The target is a nucleotide-diphospho-sugar transferase domain-containing protein from Protochlamydia.

Target sequence: MAYTVVGYYTEQTSYAEEIQNLAASLKCFNLPMDLVGIPTQGSWQANTQYKAYFIKQMLIRHYPRDILYLDADARVQQYPALFDKADFDLAVFYWHNKELISSTLYFANNPKTFELVERWIACCFENLDIWDQKVLQYVIQESKDLNLSIKMLPPSYCQIFDLMQDEGEPVIEQFQASRRFKDEIDGTAD

Starting minibinder sequence: MDSVKILDELSEHITEETSEEEFAKIVKELFPEYGFTDEEIYMLYKFAKDLVFENPGMLALLKAQ

The predicted pose of the binder on its target:
Amino acid sequence: MAYTVVGYYTEQTSYAEEIQNLAASLKCFNLPMDLVGIPTQGSWQANTQYKAYFIKQMLIRHYPRDILYLDADARVQQYPALFDKADFDLAVFYWHNKELISSTLYFANNPKTFELVERWIACCFENLDIWDQKVLQYVIQESKDLNLSIKMLPPSYCQIFDLMQDEGEPVIEQFQASRRFKDEIDGTAD
Amino acid sequence: MDSVKILDELSEHITEETSEEEFAKIVKELFPEYGFTDEEIYMLYKFAKDLVFENPGMLALLKAQ
């Protein structure tokens, strides 16, 4: 299936440089992209819930194309061939087989995934103090009625640059800019 | 398909009272050359409920991009 890589960044932050690095990496592999600058949200909770809403808007805008969501501080290091023959509804990575990491998410563009994303948004609204990736993990668990075909991504498709060096050569690498810049400016490690 | 352009054109022909059956008829009348499947019409209906009635400012924003 044809897909578009989608992502967003908060304007006038260090993420503006990160999104340029992502864009450059996508251009190296001729991957279609739609990378959106947004104003700073009014609250931290609103910022943590924007991803689900953004993904819904990208499903609408790019219908019937599938979407690959990447965080602004991701980089594509190898051609992501797993998505060439996408015959699944959803692809996600579970770190240590336990924790969903929302920095790489693939959505087939169909009624099942649209409903999943609407459930994700609704659940975020009901749980304003819970991270959107924890909400997504819960919503996937509670949406067995959708009969989603779910691909579990290998670690190389969501490879945290410093914590997962033993996983070999990354396909999609995550640079966690908030940790990196904090360490460089403040000297504080997470 | 340019779904945002299609939704913008549809917005002039539907209301909150438009049923799913009426919506399908309107889509087929306005866009006969597309040959939309039943699933595509359903997805357009879901998109229209969101962008035309619940979040109309978002349709304007998506058009500007």

All structures here are computed models, and the binding outcomes are predictions drawn from them, not measurements.

## Trial 1: T18->N and K46->R

Binder T18 makes no lasting target contact, while K46, in helix 3, rests against target F114 and forms a salt bridge with E118. Together, T18->N and K46->R leave the predicted stability of the complex about unchanged, so the starting design remains the incumbent. R46 keeps lysine's contacts and also pairs with target E115, which suggests that extra charge pairing here is worth little.

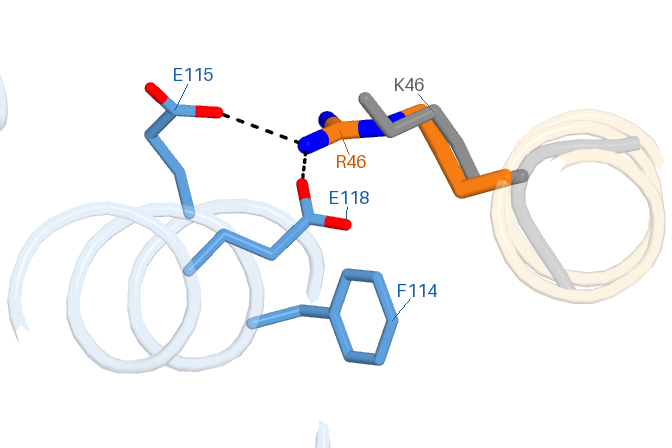
K46->R beside target F114, E115 and E118, with the old side chain gray, the new one orange and target residues blue. These views use one predicted model apiece and draw its polar contacts as dashes; the description keeps to bonds found in a majority of the models.

## Trial 2: M1->V and K46->H

Binder M1 lies against target Y63 and P64, and K46 meets F114 and E118. Binding is evaluated for M1->V with K46->H, which is predicted to hurt it badly. The model finds no reliable placement for this variant, so the loss cannot be traced to either change. Both are dropped.

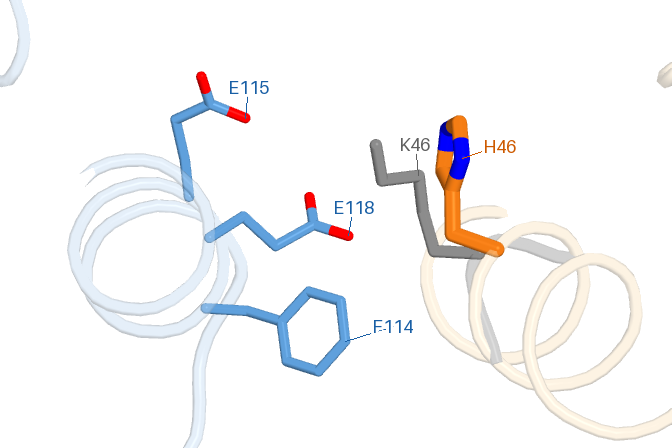
K46->H laid onto the incumbent's pose, near target F114, E115 and E118.

## Trial 3: Y42->K

Y42, in binder helix 3, sits against target P111. With Y42->K in place, the binder is predicted to bind more loosely, and the incumbent stays. The new pose is uncertain, but an aromatic ring probably suits the proline surface better than a flexible, charged chain does.

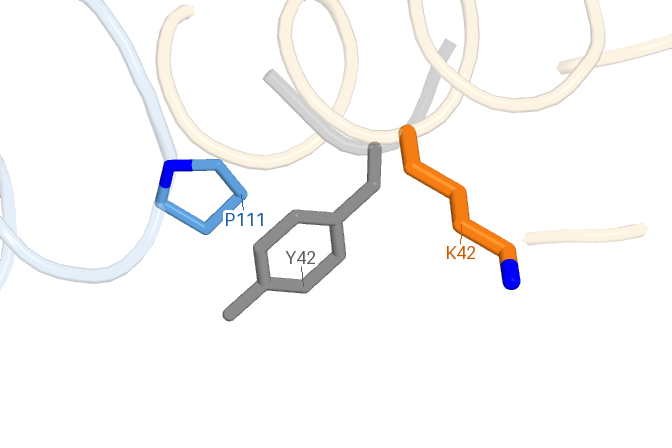
Y42->K beside target P111.

## Trial 4: D50->S

D50, in binder helix 3, leans on target K56 and forms a salt bridge with it. D50->S stabilizes the modeled complex, and this variant becomes the incumbent. S50 hydrogen-bonds to K56. Elsewhere, binder M58 reaches K56 and K46 pairs with target E115, although M43 leaves F114 and binder E54 comes near the like-charged target E118. Serine may offer the lysine a polar partner without the cost of partly burying a carboxylate.

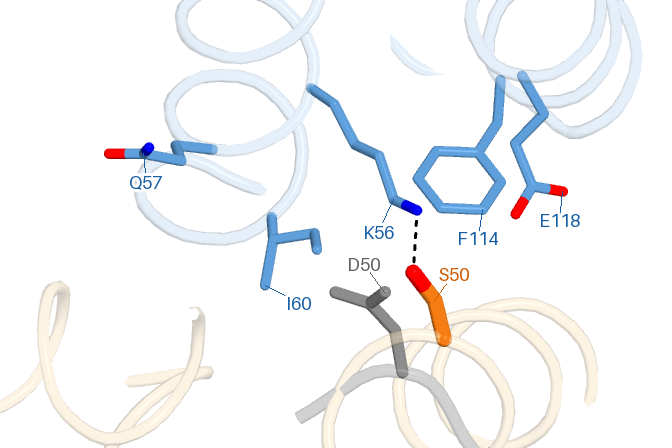
D50->S among target K56, Q57, I60, F114 and E118.

## Trial 5: Q65->L

The binder's C-terminal Q65 lies along target R61 and hydrogen-bonds to it. Binding is evaluated for Q65->L, which is predicted neither to help nor to hurt, and the change is not kept. L65 hydrogen-bonds to R61 through the backbone, so the glutamine amide appears dispensable.

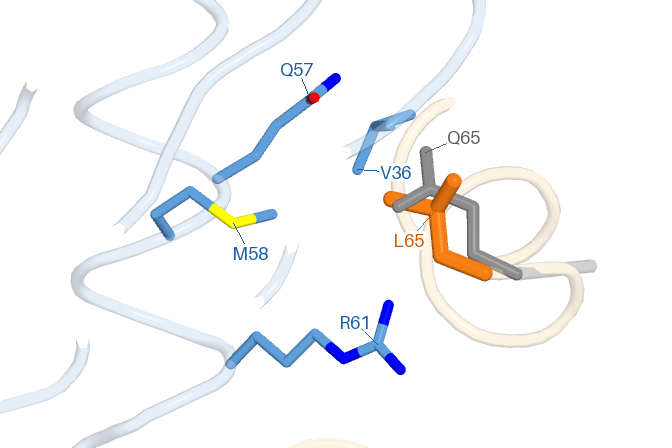
Q65->L near target V36, Q57, M58 and R61.

## Trial 6: Q65->F

Q65->F puts an aromatic ring in place of the same binder glutamine, the partner of target R61. The binder is expected to bind much as before, and Q65 stays. F65 lies against target Q57 and R61, while binder M58 loses touch with Q57, so the gains and losses may cancel.

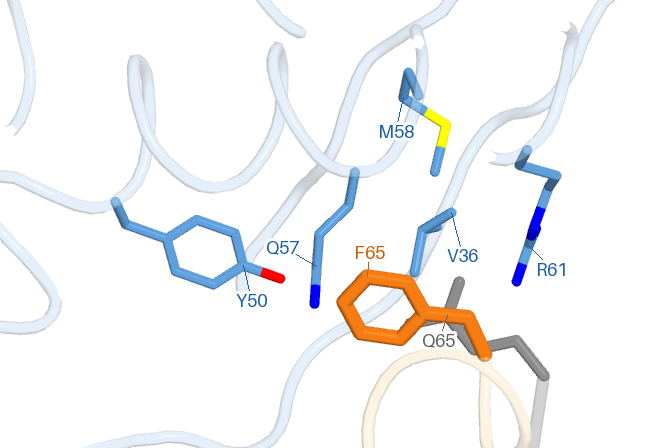
Q65->F near target V36, Y50, Q57, M58 and R61.

## Trial 7: M43->W and F47->M

In binder helix 3, M43 touches target Y63, N110 and P111, and F47 touches I60, Y63 and F114. M43->W with F47->M destabilizes the modeled complex and is set aside. Both new residues keep those partners, and W43 adds target N109, but binder E39 comes away from P111 and E40 from Y63. Tryptophan may crowd this end of the helix, or methionine may fill the hydrophobic patch less well than a ring. The trial cannot separate these explanations.

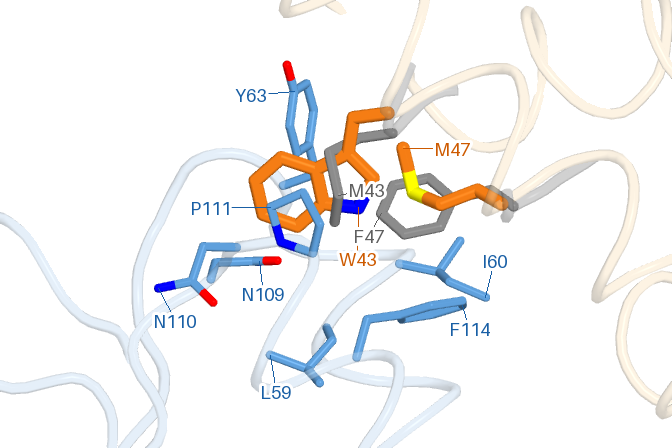
M43->W and F47->M among target L59, I60, Y63, N109, N110, P111 and F114.

## Trial 8: F47->L and M58->Y

Binder F47 covers target I60, Y63 and F114, while binder M58, in helix 4, meets Y53, K56 and Q57. Evaluated together, F47->L and M58->Y are predicted to hurt binding severely, and neither is kept. No dependable pose emerges. As in trial 7, the loss accompanies removal of the F47 ring, although the bulkier residue at 58 could also be responsible.

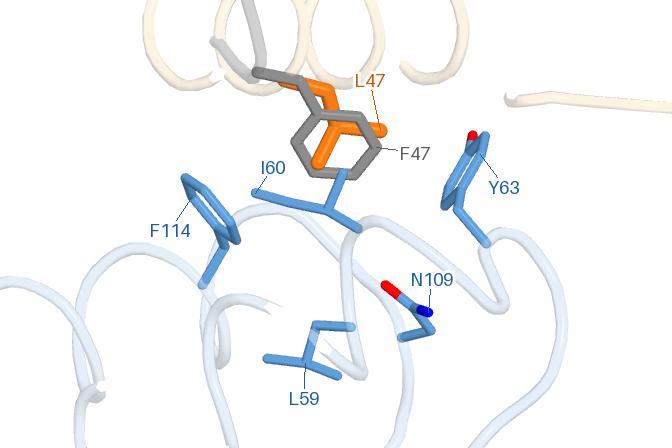
F47->L among target L59, I60, Y63, N109 and F114.

## Trial 9: E39->L and M43->S

Binder E39 and M43, a turn apart in helix 3, both touch target P111, and M43 also reaches Y63 and N110. Once E39->L and M43->S are made, the binder is predicted to bind far more loosely, so the incumbent stands. The new contacts cannot be read reliably. Serine is probably too short and polar to fill methionine's place, but the change at 39 may contribute.

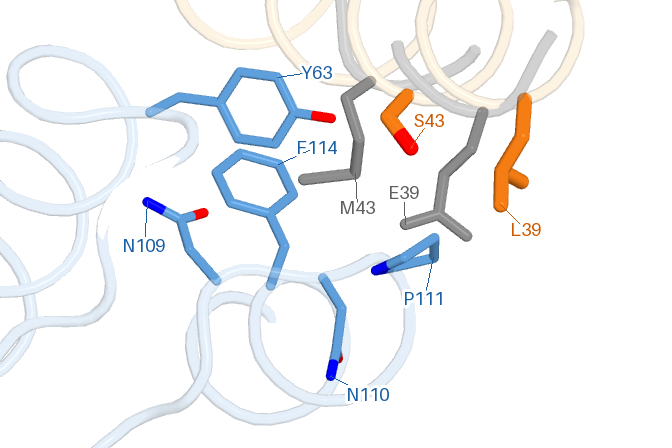
M43->S and E39->L laid onto the incumbent's pose, near target Y63, N109, N110, P111 and F114.

## Trial 10: E40->L

E40, near the start of binder helix 3, rests against target Y63. E40->L strongly destabilizes the predicted complex and is discarded. The model settles on no clear arrangement, and the old contact does not explain so large a loss. An aromatic neighbor evidently does not guarantee that a hydrophobic residue will suit.

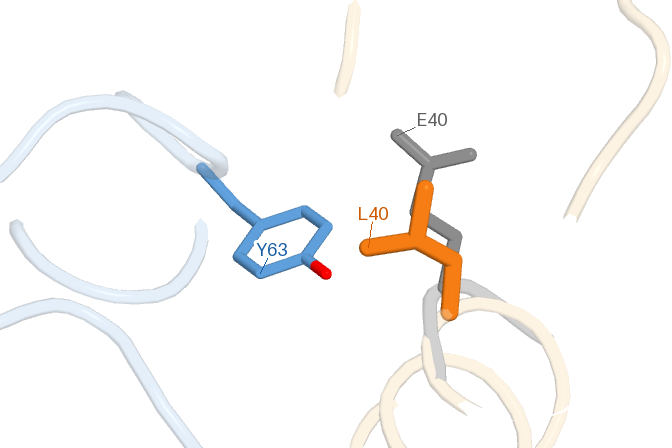
E40->L laid onto the incumbent's pose, beside target Y63.

## Trial 11: M58->L and L62->E

In binder helix 4, M58 touches target Y53, K56 and Q57, while L62 touches Q57 and R61 and makes a backbone hydrogen bond to R61. Binding is evaluated for M58->L with L62->E, which neither helps nor hurts in the prediction, and the incumbent holds. L58 retains only Y53, E62 has no lasting contact, and binder S50 now meets target F114. The lost contacts may matter little, or the new one may compensate.

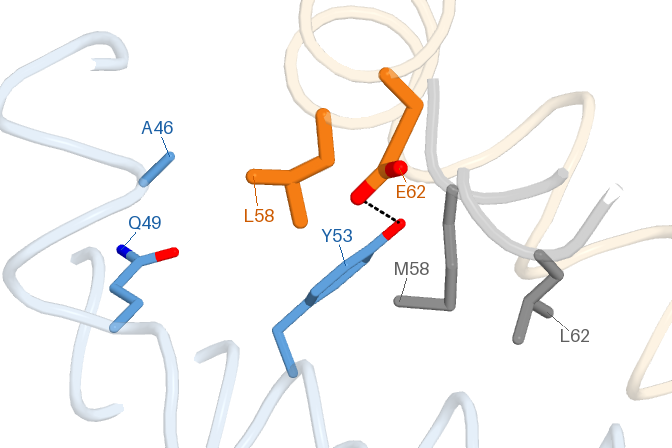
M58->L and L62->E, with the old binder laid onto the new pose, near target A46, Q49 and Y53.

## Trial 12: S3->V and G57->W

Binder S3, in helix 1, hydrogen-bonds to the backbone of target I60, and binder G57, in helix 4, has no regular target partner. With S3->V and G57->W, the binder is predicted to bind as before, and neither is carried forward. V3 trades the hydrogen bond for contact with target Y63, perhaps an even exchange, while W57 stays out of the interface.

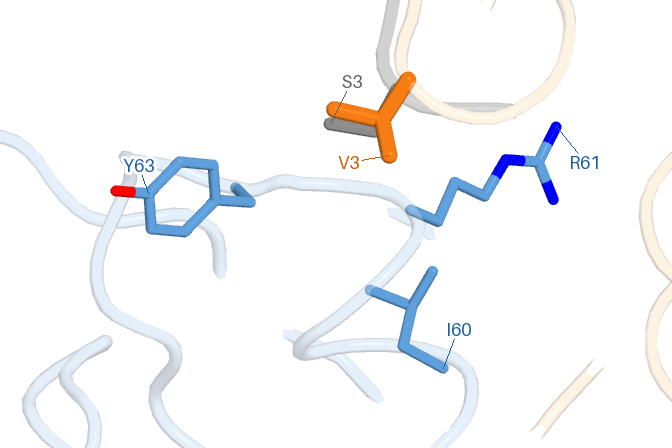
S3->V near target I60, R61 and Y63.

## Trial 13: L51->Y

L51, in binder helix 3, sits against target I60. L51->Y leaves the modeled complex about as stable as before and is not kept. Y51 still touches I60, while binder M58 loses target K56 and Q57. Added bulk here seems to offer no net benefit.

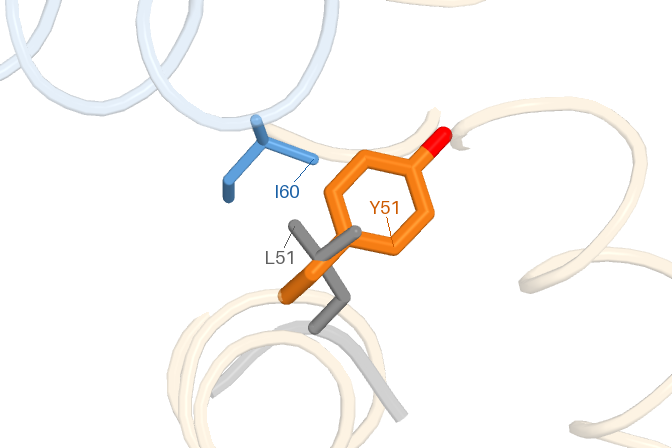
L51->Y beside target I60.

## Trial 14: L61->E

L61, in binder helix 4, only grazes target Y53. Binding is evaluated for L61->E, which is predicted to help greatly, and the variant becomes the incumbent. E61 lies against Y53 and hydrogen-bonds to both Y53 and Q57. Binder N55 also gains a hydrogen bond to target K56, S3 gains one to the R61 backbone, and S50 meets F114. The carboxylate probably succeeds by engaging the tyrosine hydroxyl and glutamine amide, which leucine cannot do.

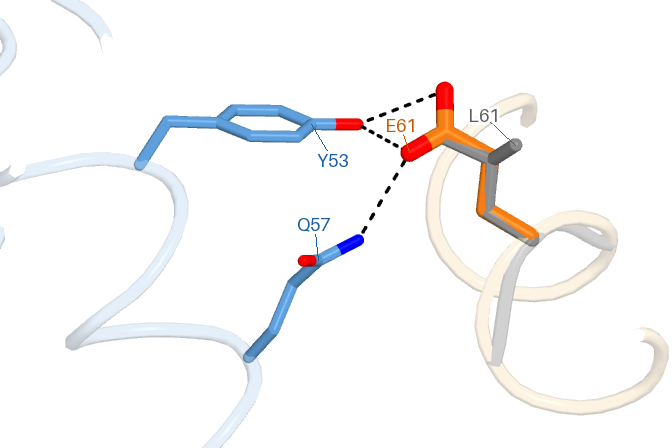
L61->E beside target Y53 and Q57.

## Trial 15: K46->L and L51->A

In the incumbent, binder K46 touches target F114 and pairs with E115, and L51 touches I60. Once K46->L and L51->A are made, the binder is predicted to bind more tightly, and both are kept. L46 gives up the salt bridge and spans target P111 and F114. A51 only brushes I60, which binder L62 now contacts in place of R61. Leucine may suit the nonpolar surface better than lysine, and alanine may make room for helix 4, but neither change is tested alone.

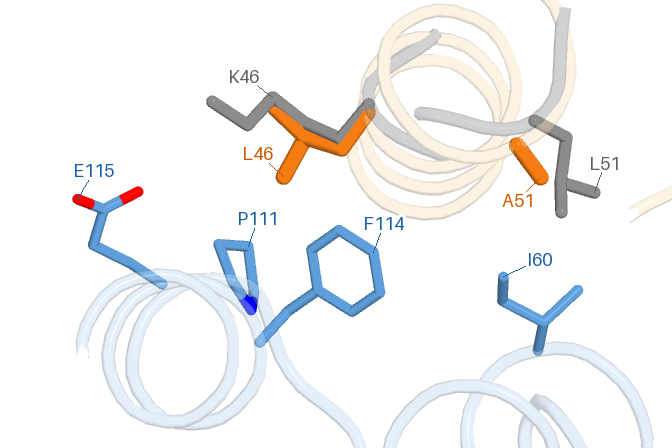
K46->L and L51->A near target I60, P111, F114 and E115.

## What the predictions favor

The best design of the series carries D50->S, L61->E, K46->L and L51->A. Its modeled interface is well defined, and its predicted binding is far better than that of the start.

Final sequence: MDSVKILDELSEHITEETSEEEFAKIVKELFPEYGFTDEEIYMLYLFAKSAVFENPGMLAELKAQ

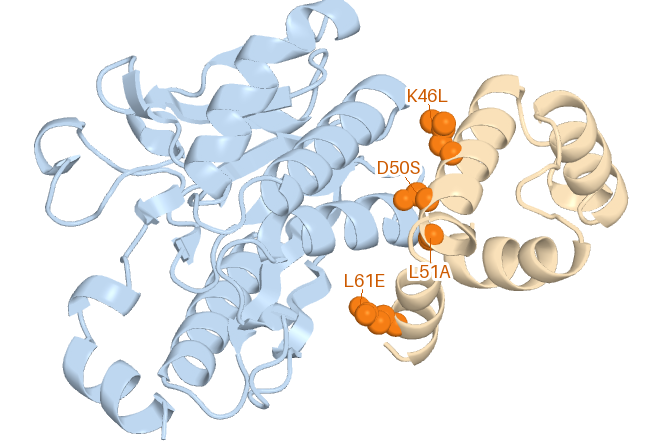
The final complex, with the target pale blue, the binder pale orange and side chains that differ from the start as orange spheres.

The predictions favor a largely hydrophobic face on binder helix 3, with Y42, M43, L46 and F47 covering target I60, Y63, P111 and F114. Beside that patch they favor well-placed hydrogen bonds: a small, neutral serine at 50 for target K56 and E118, and above all a glutamate at 61 for target Y53 and Q57. Salt bridges from 46 and 50 appear unnecessary, and alanine serves at 51 alongside L46. The changes tried at binder positions 3, 18, 57, 62 and 65 make little predicted difference.

The predictions disfavor leucine in place of binder E40 and lysine in place of Y42. M1->V with K46->H also fares poorly, as does every variant that replaces M43 or F47. That evidence comes from paired changes, but it favors keeping methionine at 43 and an aromatic ring at 47.